# Nanobody substitutions at the interface with a Bacillales SprT-like protein

The target is an SprT-like protein from Bacillales.

Target sequence: MSCHFTEEDLVNYARRFAKEHWGREFDIRIELVNRDWRRKLASYHFNSKTGNKFIRMSKVVNRRYSNEEVLNSLLHEMVHWVLHTTGKPFRDDSKEFVAECIRVGASFSKTKTAQRAFKDYSKSLDN

Starting nanobody, numbered sequentially rather than by an antibody scheme: QVQLVESGGGLVQPGRSLRLSCAASGYTIIFSALAWYRQAPGKQRELVASIGPFGNANYADSVKGRFTISRDNGKNTVYLQMNSLKPEDTAVYYCNVLGKDYWGQGTQVTVSS

This is the structural model for those sequences.
Amino acid sequence: MSCHFTEEDLVNYARRFAKEHWGREFDIRIELVNRDWRRKLASYHFNSKTGNKFIRMSKVVNRRYSNEEVLNSLLHEMVHWVLHTTGKPFRDDSKEFVAECIRVGASFSKTKTAQRAFKDYSKSLDN
Amino acid sequence: QVQLVESGGGLVQPGRSLRLSCAASGYTIIFSALAWYRQAPGKQRELVASIGPFGNANYADSVKGRFTISRDNGKNTVYLQMNSLKPEDTAVYYCNVLGKDYWGQGTQVTVSS
């Protein structure tokens, strides 16, 4: 099945995720462009000088994926957004990012750092 | 009132299979990450498997390739298929909504000759 979410659809899902997982408003833009690329489905962007923040996605790229794959990618970028805006490590290879991805069920790269973060997360309940 | 009810545990021989179920009521699981934890006597509770709202699953190394987590949002239920069971898998198994303090009473799994 092919994903045809509009920008409005994606923002509506992002608002639901923000409330469900973090109890906050989704207050950045989703920039849905009509440009092709061969890398990841989405990306989180910020400009430290202006404070501008947004998630970029593509209609062309999204059509190659299911609704679920696109929404998983959106959720992944939202983890970057939340951690960045709360002053926490937010790069893909940080243990904090991987732990938050586990908590909300977003995908993450299966690196040695990620394997370690999963082990550490499984022990955190006793703390 | 949120309730999670685990079932499907039991006493089985090594190498056999069990399927655990966890039915949720008072909470709709559709956008949540769900997990199975286990706790053996005298040990810390450990995360066994998790599944995201869109099917992304993760497993502890000790169960990878043997256990499969799945969800049925229509039945508001999460499952754990446990194959090739070992004595080391003996524990009380709990389901949990990740990020929330919603726990069931657990279901006992005992793997012994």
């Amino acid at each position: 099945m092919s994903c045809h979410f509009t920008e409005e659809d994606l923002v509506n899902y992002a608002r639901r995720f923000a409330k469900e997982h973090w109890g906050r408003e989704f207050d950045i833009r989703i920039e849905l462009v009509n440009r092709d690329w061969r890398r990841k489905l989405a990306s989180y962007h910020f400009n430290s000088k202006t404070g501008n923040k947004f998630i970029r996605m593509s209609k062309v790229v999204n059509r190659r994926y299911s609704n679920e794959e696109v929404l998983n990618s959106l959720l992944h970028e939202m983890v970057h957004w939340v951690l960045h805006t709360t002053g926490k490590p937010f790069r893909d290879d940080s243990k904090e990012f991987v732990a938050e991805c586990i908590r909300v069920g977003a995908s993450f790269s299966k690196t040695k750092t990620a394997q370690r973060a999963f082990k550490d997360y499984s022990k955190s309940l006793d703390n | 009132q949120v309730q999670l009810v685990e079932s499907g545990g039991g006493l089985v021989q090594p190498g056999r299979s069990l399927r655990l179920s966890c039915a949720a009521s008072g909470y709709t699981i559709i956008f949540s990450a769900l997990a199975w934890y286990r706790q053996a006597p005298g040990k810390q509770r450990e995360l066994v498997a998790s599944i995201g709202p869109f099917g992304n699953a993760n497993y502890a190394d000790s169960v990878k390739g043997r256990f499969t987590i799945s969800r049925d949002n229509g039945k508001n239920t999460v499952y754990l298929q446990m194959n090739s069971l070992k004595p080391e898998d003996t524990a009380v198994y709990y389901c949990n909504v990740l990020g929330k303090d919603y726990w069931g009473q657990g279901t006992q799994v005992t793997v012994s000759s």

All structures and changes in binding described here are computed, and none is measured.

## Position 98 in CDR3 and the CDR1 and CDR2 contacts

F31I+L98H is a probable large impairment of binding. In the starting design, the first template, CDR1 Phe31 lies against target Tyr13, Arg16 and Phe17, while CDR3 Leu98 rests on target Arg103 and Tyr121. The mutant cannot be placed reliably on the target. Loss of the aromatic ring, a more polar residue at 98, or both may be responsible.

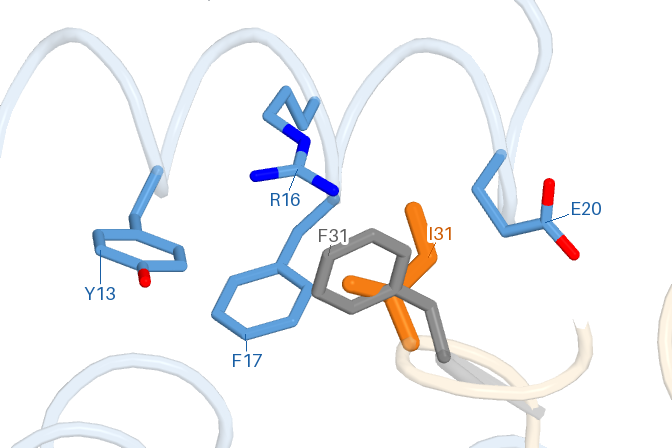
F31I beside target Tyr13, Arg16, Phe17 and Glu20, with the old side chain gray, the new one orange and target residues blue. The close-ups each come from a single predicted structure, whose polar contacts are dashed; the text goes by what most predictions agree on, which may be fewer bonds.

For N56R+L98V, the predicted effect is strongly unfavorable. CDR2 Asn56 hydrogen-bonds to the backbone of target Ala106 and sits against target Ser107. Arginine may be too long for that close approach, and valine has less reach than Leu98, but no dependable binding mode emerges to test either idea.

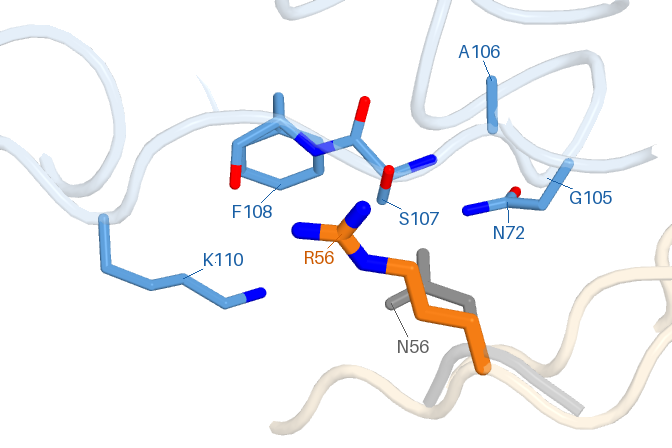
N56R, overlaid on the template's pose, near target Asn72, Gly105 to Phe108 and Lys110.

The F31E+L98I change leaves the binder's predicted affinity about the same, and the template stays. Glu31 trades the ring's packing for a salt bridge with target Arg16, but approaches the like charge of target Glu20. Ile98 keeps only the contact with target Arg103. Binder Tyr27 and Ser32 lose their hydrogen bonds to target Glu20 and binder Ala33 leaves target Val104, while framework Leu47 gains a backbone hydrogen bond with target Ser122. Gains and losses may cancel.

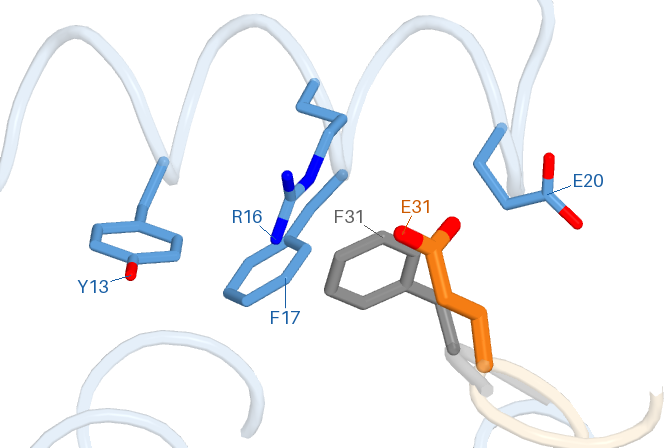
F31E with target Tyr13, Arg16, Phe17 and Glu20.

Y27K+S50L is a probable impairment. Despite its complementary charge, CDR1 Lys27 finds no stable contact to replace the tyrosine's hydrogen bond to target Glu20. CDR2 Leu50, like the serine, only grazes target Ile102 and Phe118. Binder Ser32, Ala33 and Trp103 also disengage from target Glu20, Val104 and Leu125, respectively, suggesting a wider loosening.

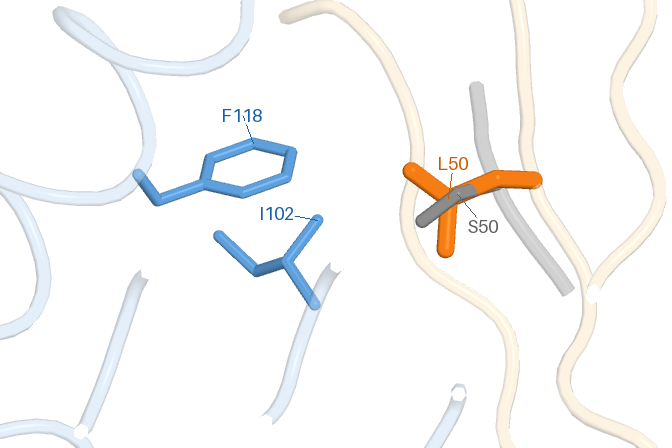
S50L with target Ile102 and Phe118.

The expected effect of P53S+L98S is unfavorable for binding. CDR2 Pro53 rests on target Gly105, whereas the serine only brushes Gly105 and Val104. Ser98 scarcely reaches target Arg103. Binder Asn56 shifts its hydrogen bond from target Ala106 to Gly105 and leaves Ser107, and framework Trp103 loses target Leu125. The small polar residues probably supply too little packing surface.

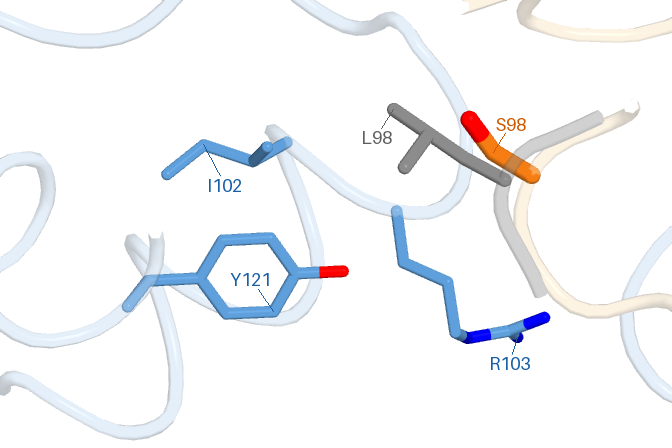
L98S with target Ile102, Arg103 and Tyr121.

## The CDR2 loop and its neighbors

The N56S+K100E change sharply decreases the binder's predicted affinity, and its placement becomes uncertain. Ser56 may be too short to reach the backbone of target Ala106 as asparagine does. CDR3 Lys100 lies at the edge of contact with target Glu20, so reversing its charge could add repulsion.

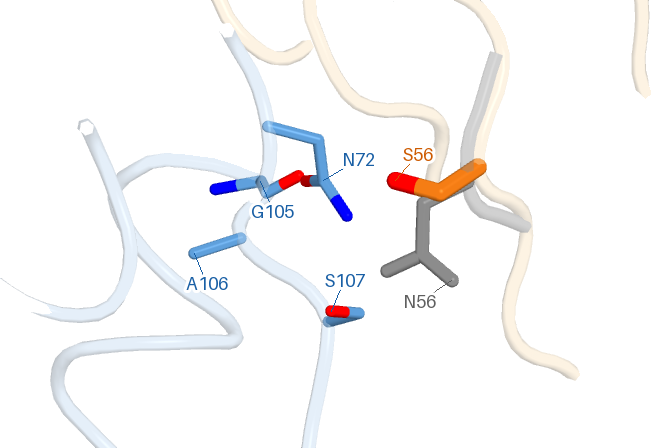
N56S, overlaid on the template's pose, near target Asn72, Gly105, Ala106 and Ser107.

F31L+P53Y is a probable large impairment, with no trustworthy model of the complex. Leucine keeps binder position 31 hydrophobic but offers no ring to target Tyr13 and Phe17. Tyrosine may crowd target Gly105, where the compact Pro53 fits.

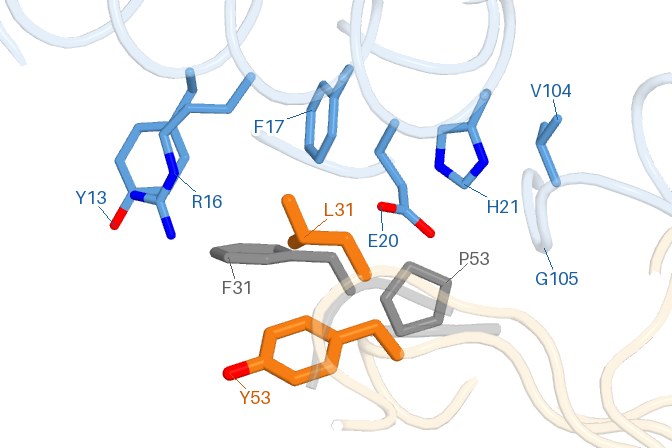
F31L+P53Y with target Tyr13, Arg16, Phe17, Glu20, His21, Val104 and Gly105.

For F54T+G99Y, the computed effect is strongly unfavorable. CDR2 Phe54 nestles among target Phe17, Glu68, Leu71 and Asn72, a helical surface that threonine is probably too small to cover. Tyrosine adds bulk where CDR3 Gly99 skims target Arg103. The mutant has no well-defined position, and the two effects cannot be separated.

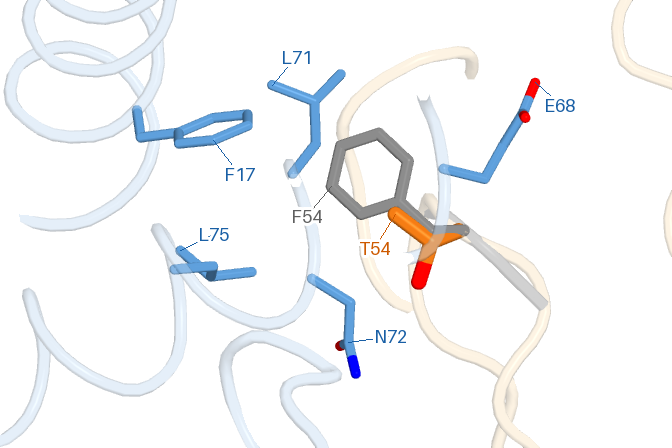
F54T, overlaid on the template's pose, near target Phe17, Glu68, Leu71, Asn72 and Leu75.

The P53K+N56R change greatly decreases predicted affinity and leaves the binding mode unresolved. Long, positively charged side chains replace the compact residues facing target Gly105 to Ser107. They plausibly cannot fit so close to this loop's backbone.

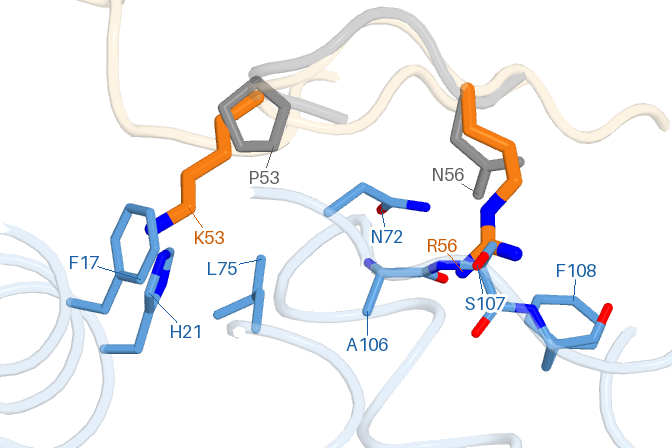
P53K+N56R, overlaid on the template's pose, near target Phe17, His21, Asn72, Leu75, Ala106, Ser107 and Phe108.

## CDR1 and the surrounding loops

T28S+L34M is a probable improvement and becomes the template. Neither CDR1 position contacts the target steadily before or after, and framework Trp103 loses its contact with target Leu125. The contacts do not explain the gain, although these conservative substitutions might alter how the loop settles.

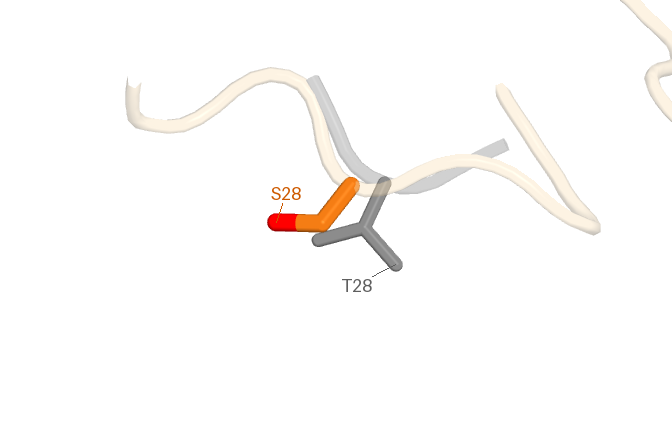
T28S, with no target residue close enough to be drawn.

The predicted effect of S32G+N58K is strongly unfavorable, and no reliable complex results. Glycine removes the hydroxyl that CDR1 Ser32 offers to target Glu20. CDR2 Asn58 lies against target Phe108 and Phe118, and a lysine there could bring positive charge close to target Lys110.

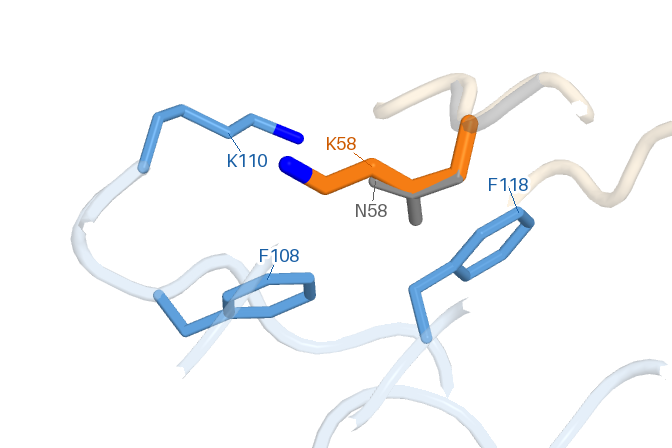
N58K, overlaid on the template's pose, near target Phe108, Lys110 and Phe118.

The F31E+S50I change greatly decreases the binder's modelled affinity. Glu31 again pairs with target Arg16 while nearing target Glu20, and binder Tyr27, Ser32 and Ala33 again lose their contacts. Ile50 now rests against target Ile102, where serine only grazed Phe118. The recurring losses suggest that Glu31 unsettles CDR1, but F31E+L98I is predicted neutral on the earlier template, so the size of this drop cannot be assigned to Glu31 alone.

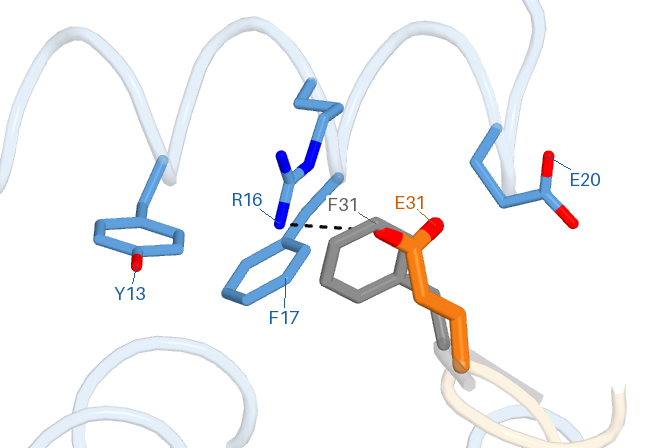
F31E with target Tyr13, Arg16, Phe17 and Glu20.

I30S+D101N is a probable improvement and is carried forward, joining T28S+L34M in the template. It removes a hydrophobic side chain from CDR1 and a negative charge from CDR3. Neither position has a lasting target contact in either form, so any benefit is presumably indirect, and neither substitution can be credited separately.

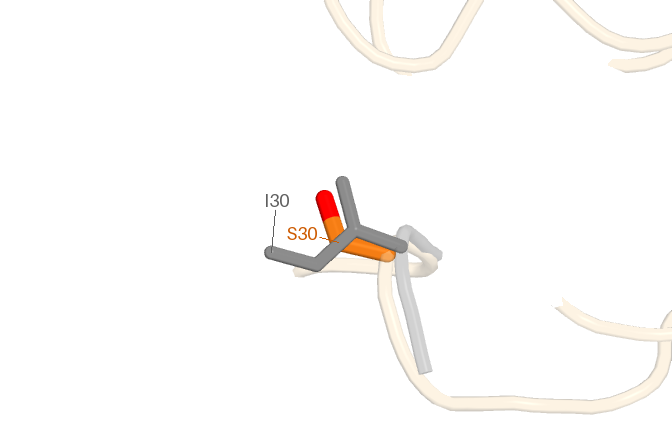
I30S, with no target residue close enough to be drawn.

## The surface around target Ile102, Arg103 and Phe118

For S50H+N58Y, the expected effect is strongly unfavorable for binding. His50 lies against target Ile102 and Phe118, where serine made only glancing contact with Ile102, and Tyr58 keeps the asparagine's contacts with target Phe108 and Phe118. However, binder Leu47 and Asn56 lose their hydrogen bonds to the backbone of target Ser122 and Ala106. The larger rings may hold the binder too far away for these bonds.

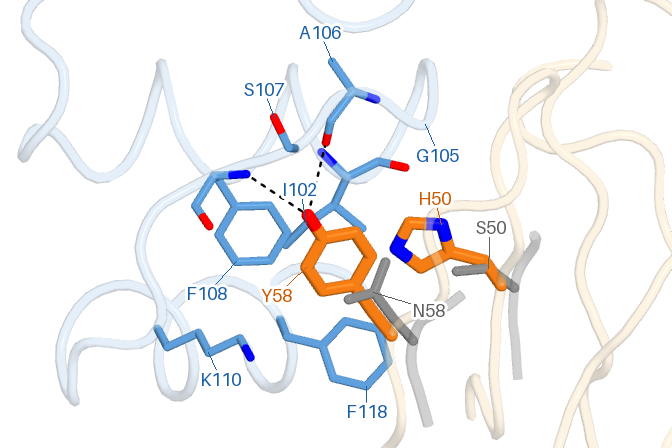
S50H+N58Y with target Ile102, Gly105 to Phe108, Lys110 and Phe118.

The P53G+L98P change decreases predicted affinity. Gly53 gives up the contact with target Gly105. In this template Leu98 lies against target Ile102, Arg103 and Asn127, whereas proline only skims Ile102, Arg103 and Tyr121. Binder Asn56 gains a hydrogen bond to the backbone of target Gly105, but binder Tyr27 and Ser32 release target Glu20 and Phe31 leaves target Tyr13. Altered backbone flexibility in CDR2 and CDR3 may shift the binder's seating.

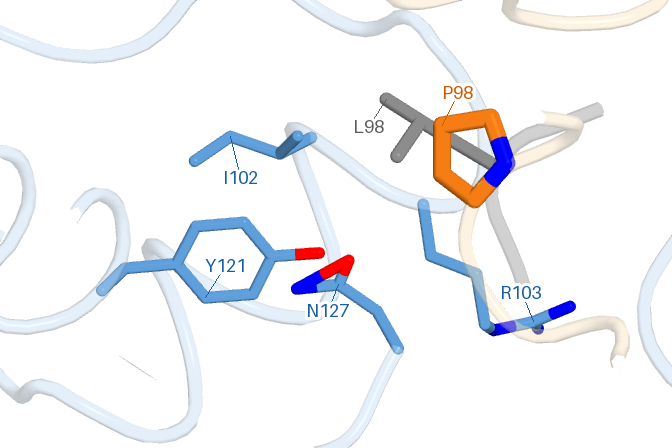
L98P with target Ile102, Arg103, Tyr121 and Asn127.

Y59S+L98V is a probable large impairment. CDR2 position 59 only brushes target Phe118 with either side chain. Val98 retains target Arg103 but loses Ile102 and Asn127. Shorter reach may contribute, although Ile98 also contacts only Arg103 in a mutant predicted neutral. Tyr59 may additionally support the binder's own structure.

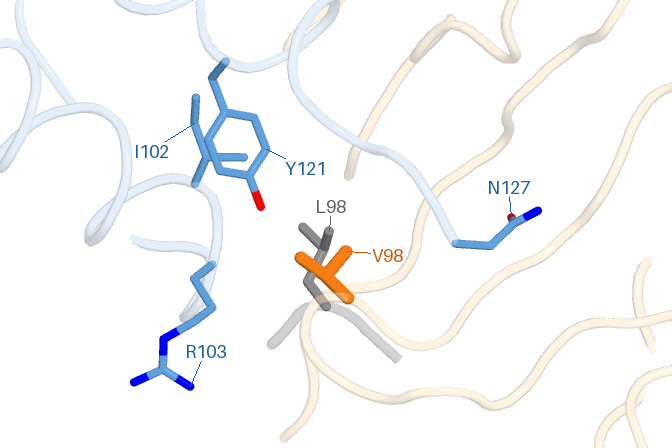
L98V with target Ile102, Arg103, Tyr121 and Asn127.

The computed effect of F31W+G99Y is strongly unfavorable, with no dependable placement on the target. Tryptophan keeps an aromatic face for target Tyr13, Arg16 and Phe17 but needs more room than Phe31. Tyrosine replaces Gly99 beside target Arg103 and Asn127. Crowding at either site is plausible.

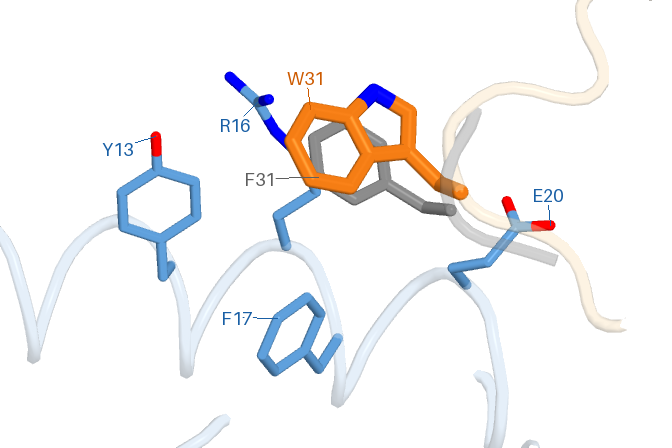
F31W with target Tyr13, Arg16, Phe17 and Glu20.

The N56R+L98Y change sharply decreases the binder's predicted affinity, and the complex is again unresolved. Tyrosine may overfill the space Leu98 occupies beside target Ile102 and Arg103. Every mutant carrying Arg56 fares this way, which implicates the loss of asparagine's fit to target Ala106 and Ser107 without isolating it.

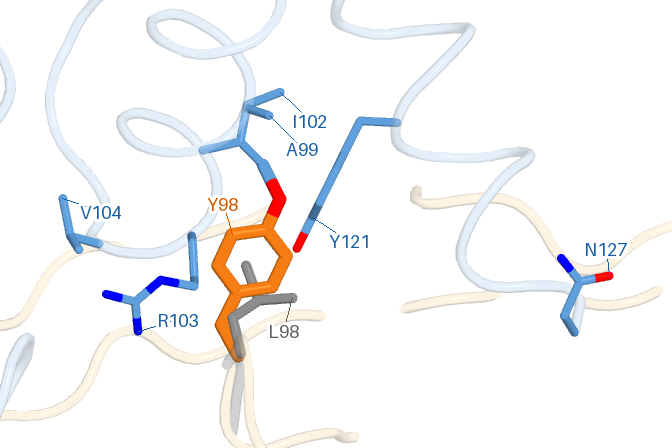
L98Y with target Ala99, Ile102, Arg103, Val104, Tyr121 and Asn127.

## The interface as a whole

The best design overall carries T28S+I30S+L34M+D101N. It is predicted to bind far better than the starting nanobody, with moderate confidence in the modelled interface.

Final sequence: QVQLVESGGGLVQPGRSLRLSCAASGYSISFSAMAWYRQAPGKQRELVASIGPFGNANYADSVKGRFTISRDNGKNTVYLQMNSLKPEDTAVYYCNVLGKNYWGQGTQVTVSS

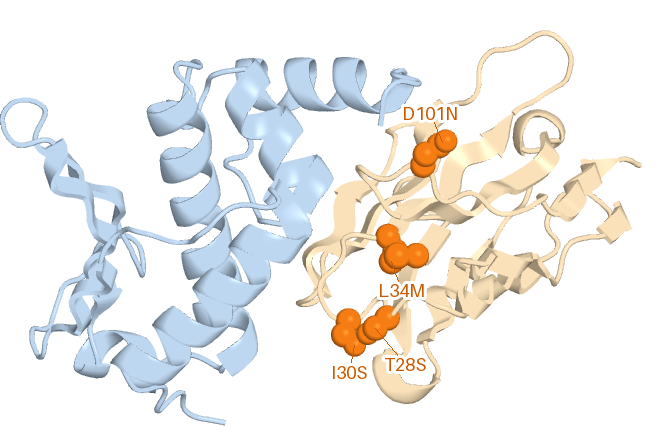
The whole final complex, with the target pale blue, the binder pale orange and side chains that differ from the start as orange spheres.

The predictions favor keeping the starting contact residues and adjusting the loops around them, although paired substitutions leave each position's requirements an inference. In CDR1, they favor a phenylalanine-sized ring at 31 against target Tyr13, Arg16 and Phe17, the hydroxyls of Tyr27 and Ser32 for target Glu20, and a small Ala33 against target Val104. In CDR2, they favor compact Pro53 at target Gly105, aromatic Phe54 between the target's helices, and neutral asparagines at 56 for the target's Ala106 backbone and at 58 against target Phe108 and Phe118.

In CDR3, the favored residues are leucine at 98 against target Ile102, Arg103 and Asn127, glycine at 99, and Lys100, which in the final model hydrogen-bonds to the backbone of target Glu20. The framework completes the modelled interface: Tyr37 meets target Asn127, Arg45 meets target Leu125, Leu47 meets target Tyr121 and Ser122, and Asp61 forms a salt bridge with target Lys119.

The predictions weigh against bulkier residues at binder positions 50, 53, 58 and 99, arginine at 56, small or ring-bearing residues at 98, and acidic side chains near target Glu20. They give no advantage to an added contact that comes at the cost of existing hydrogen bonds.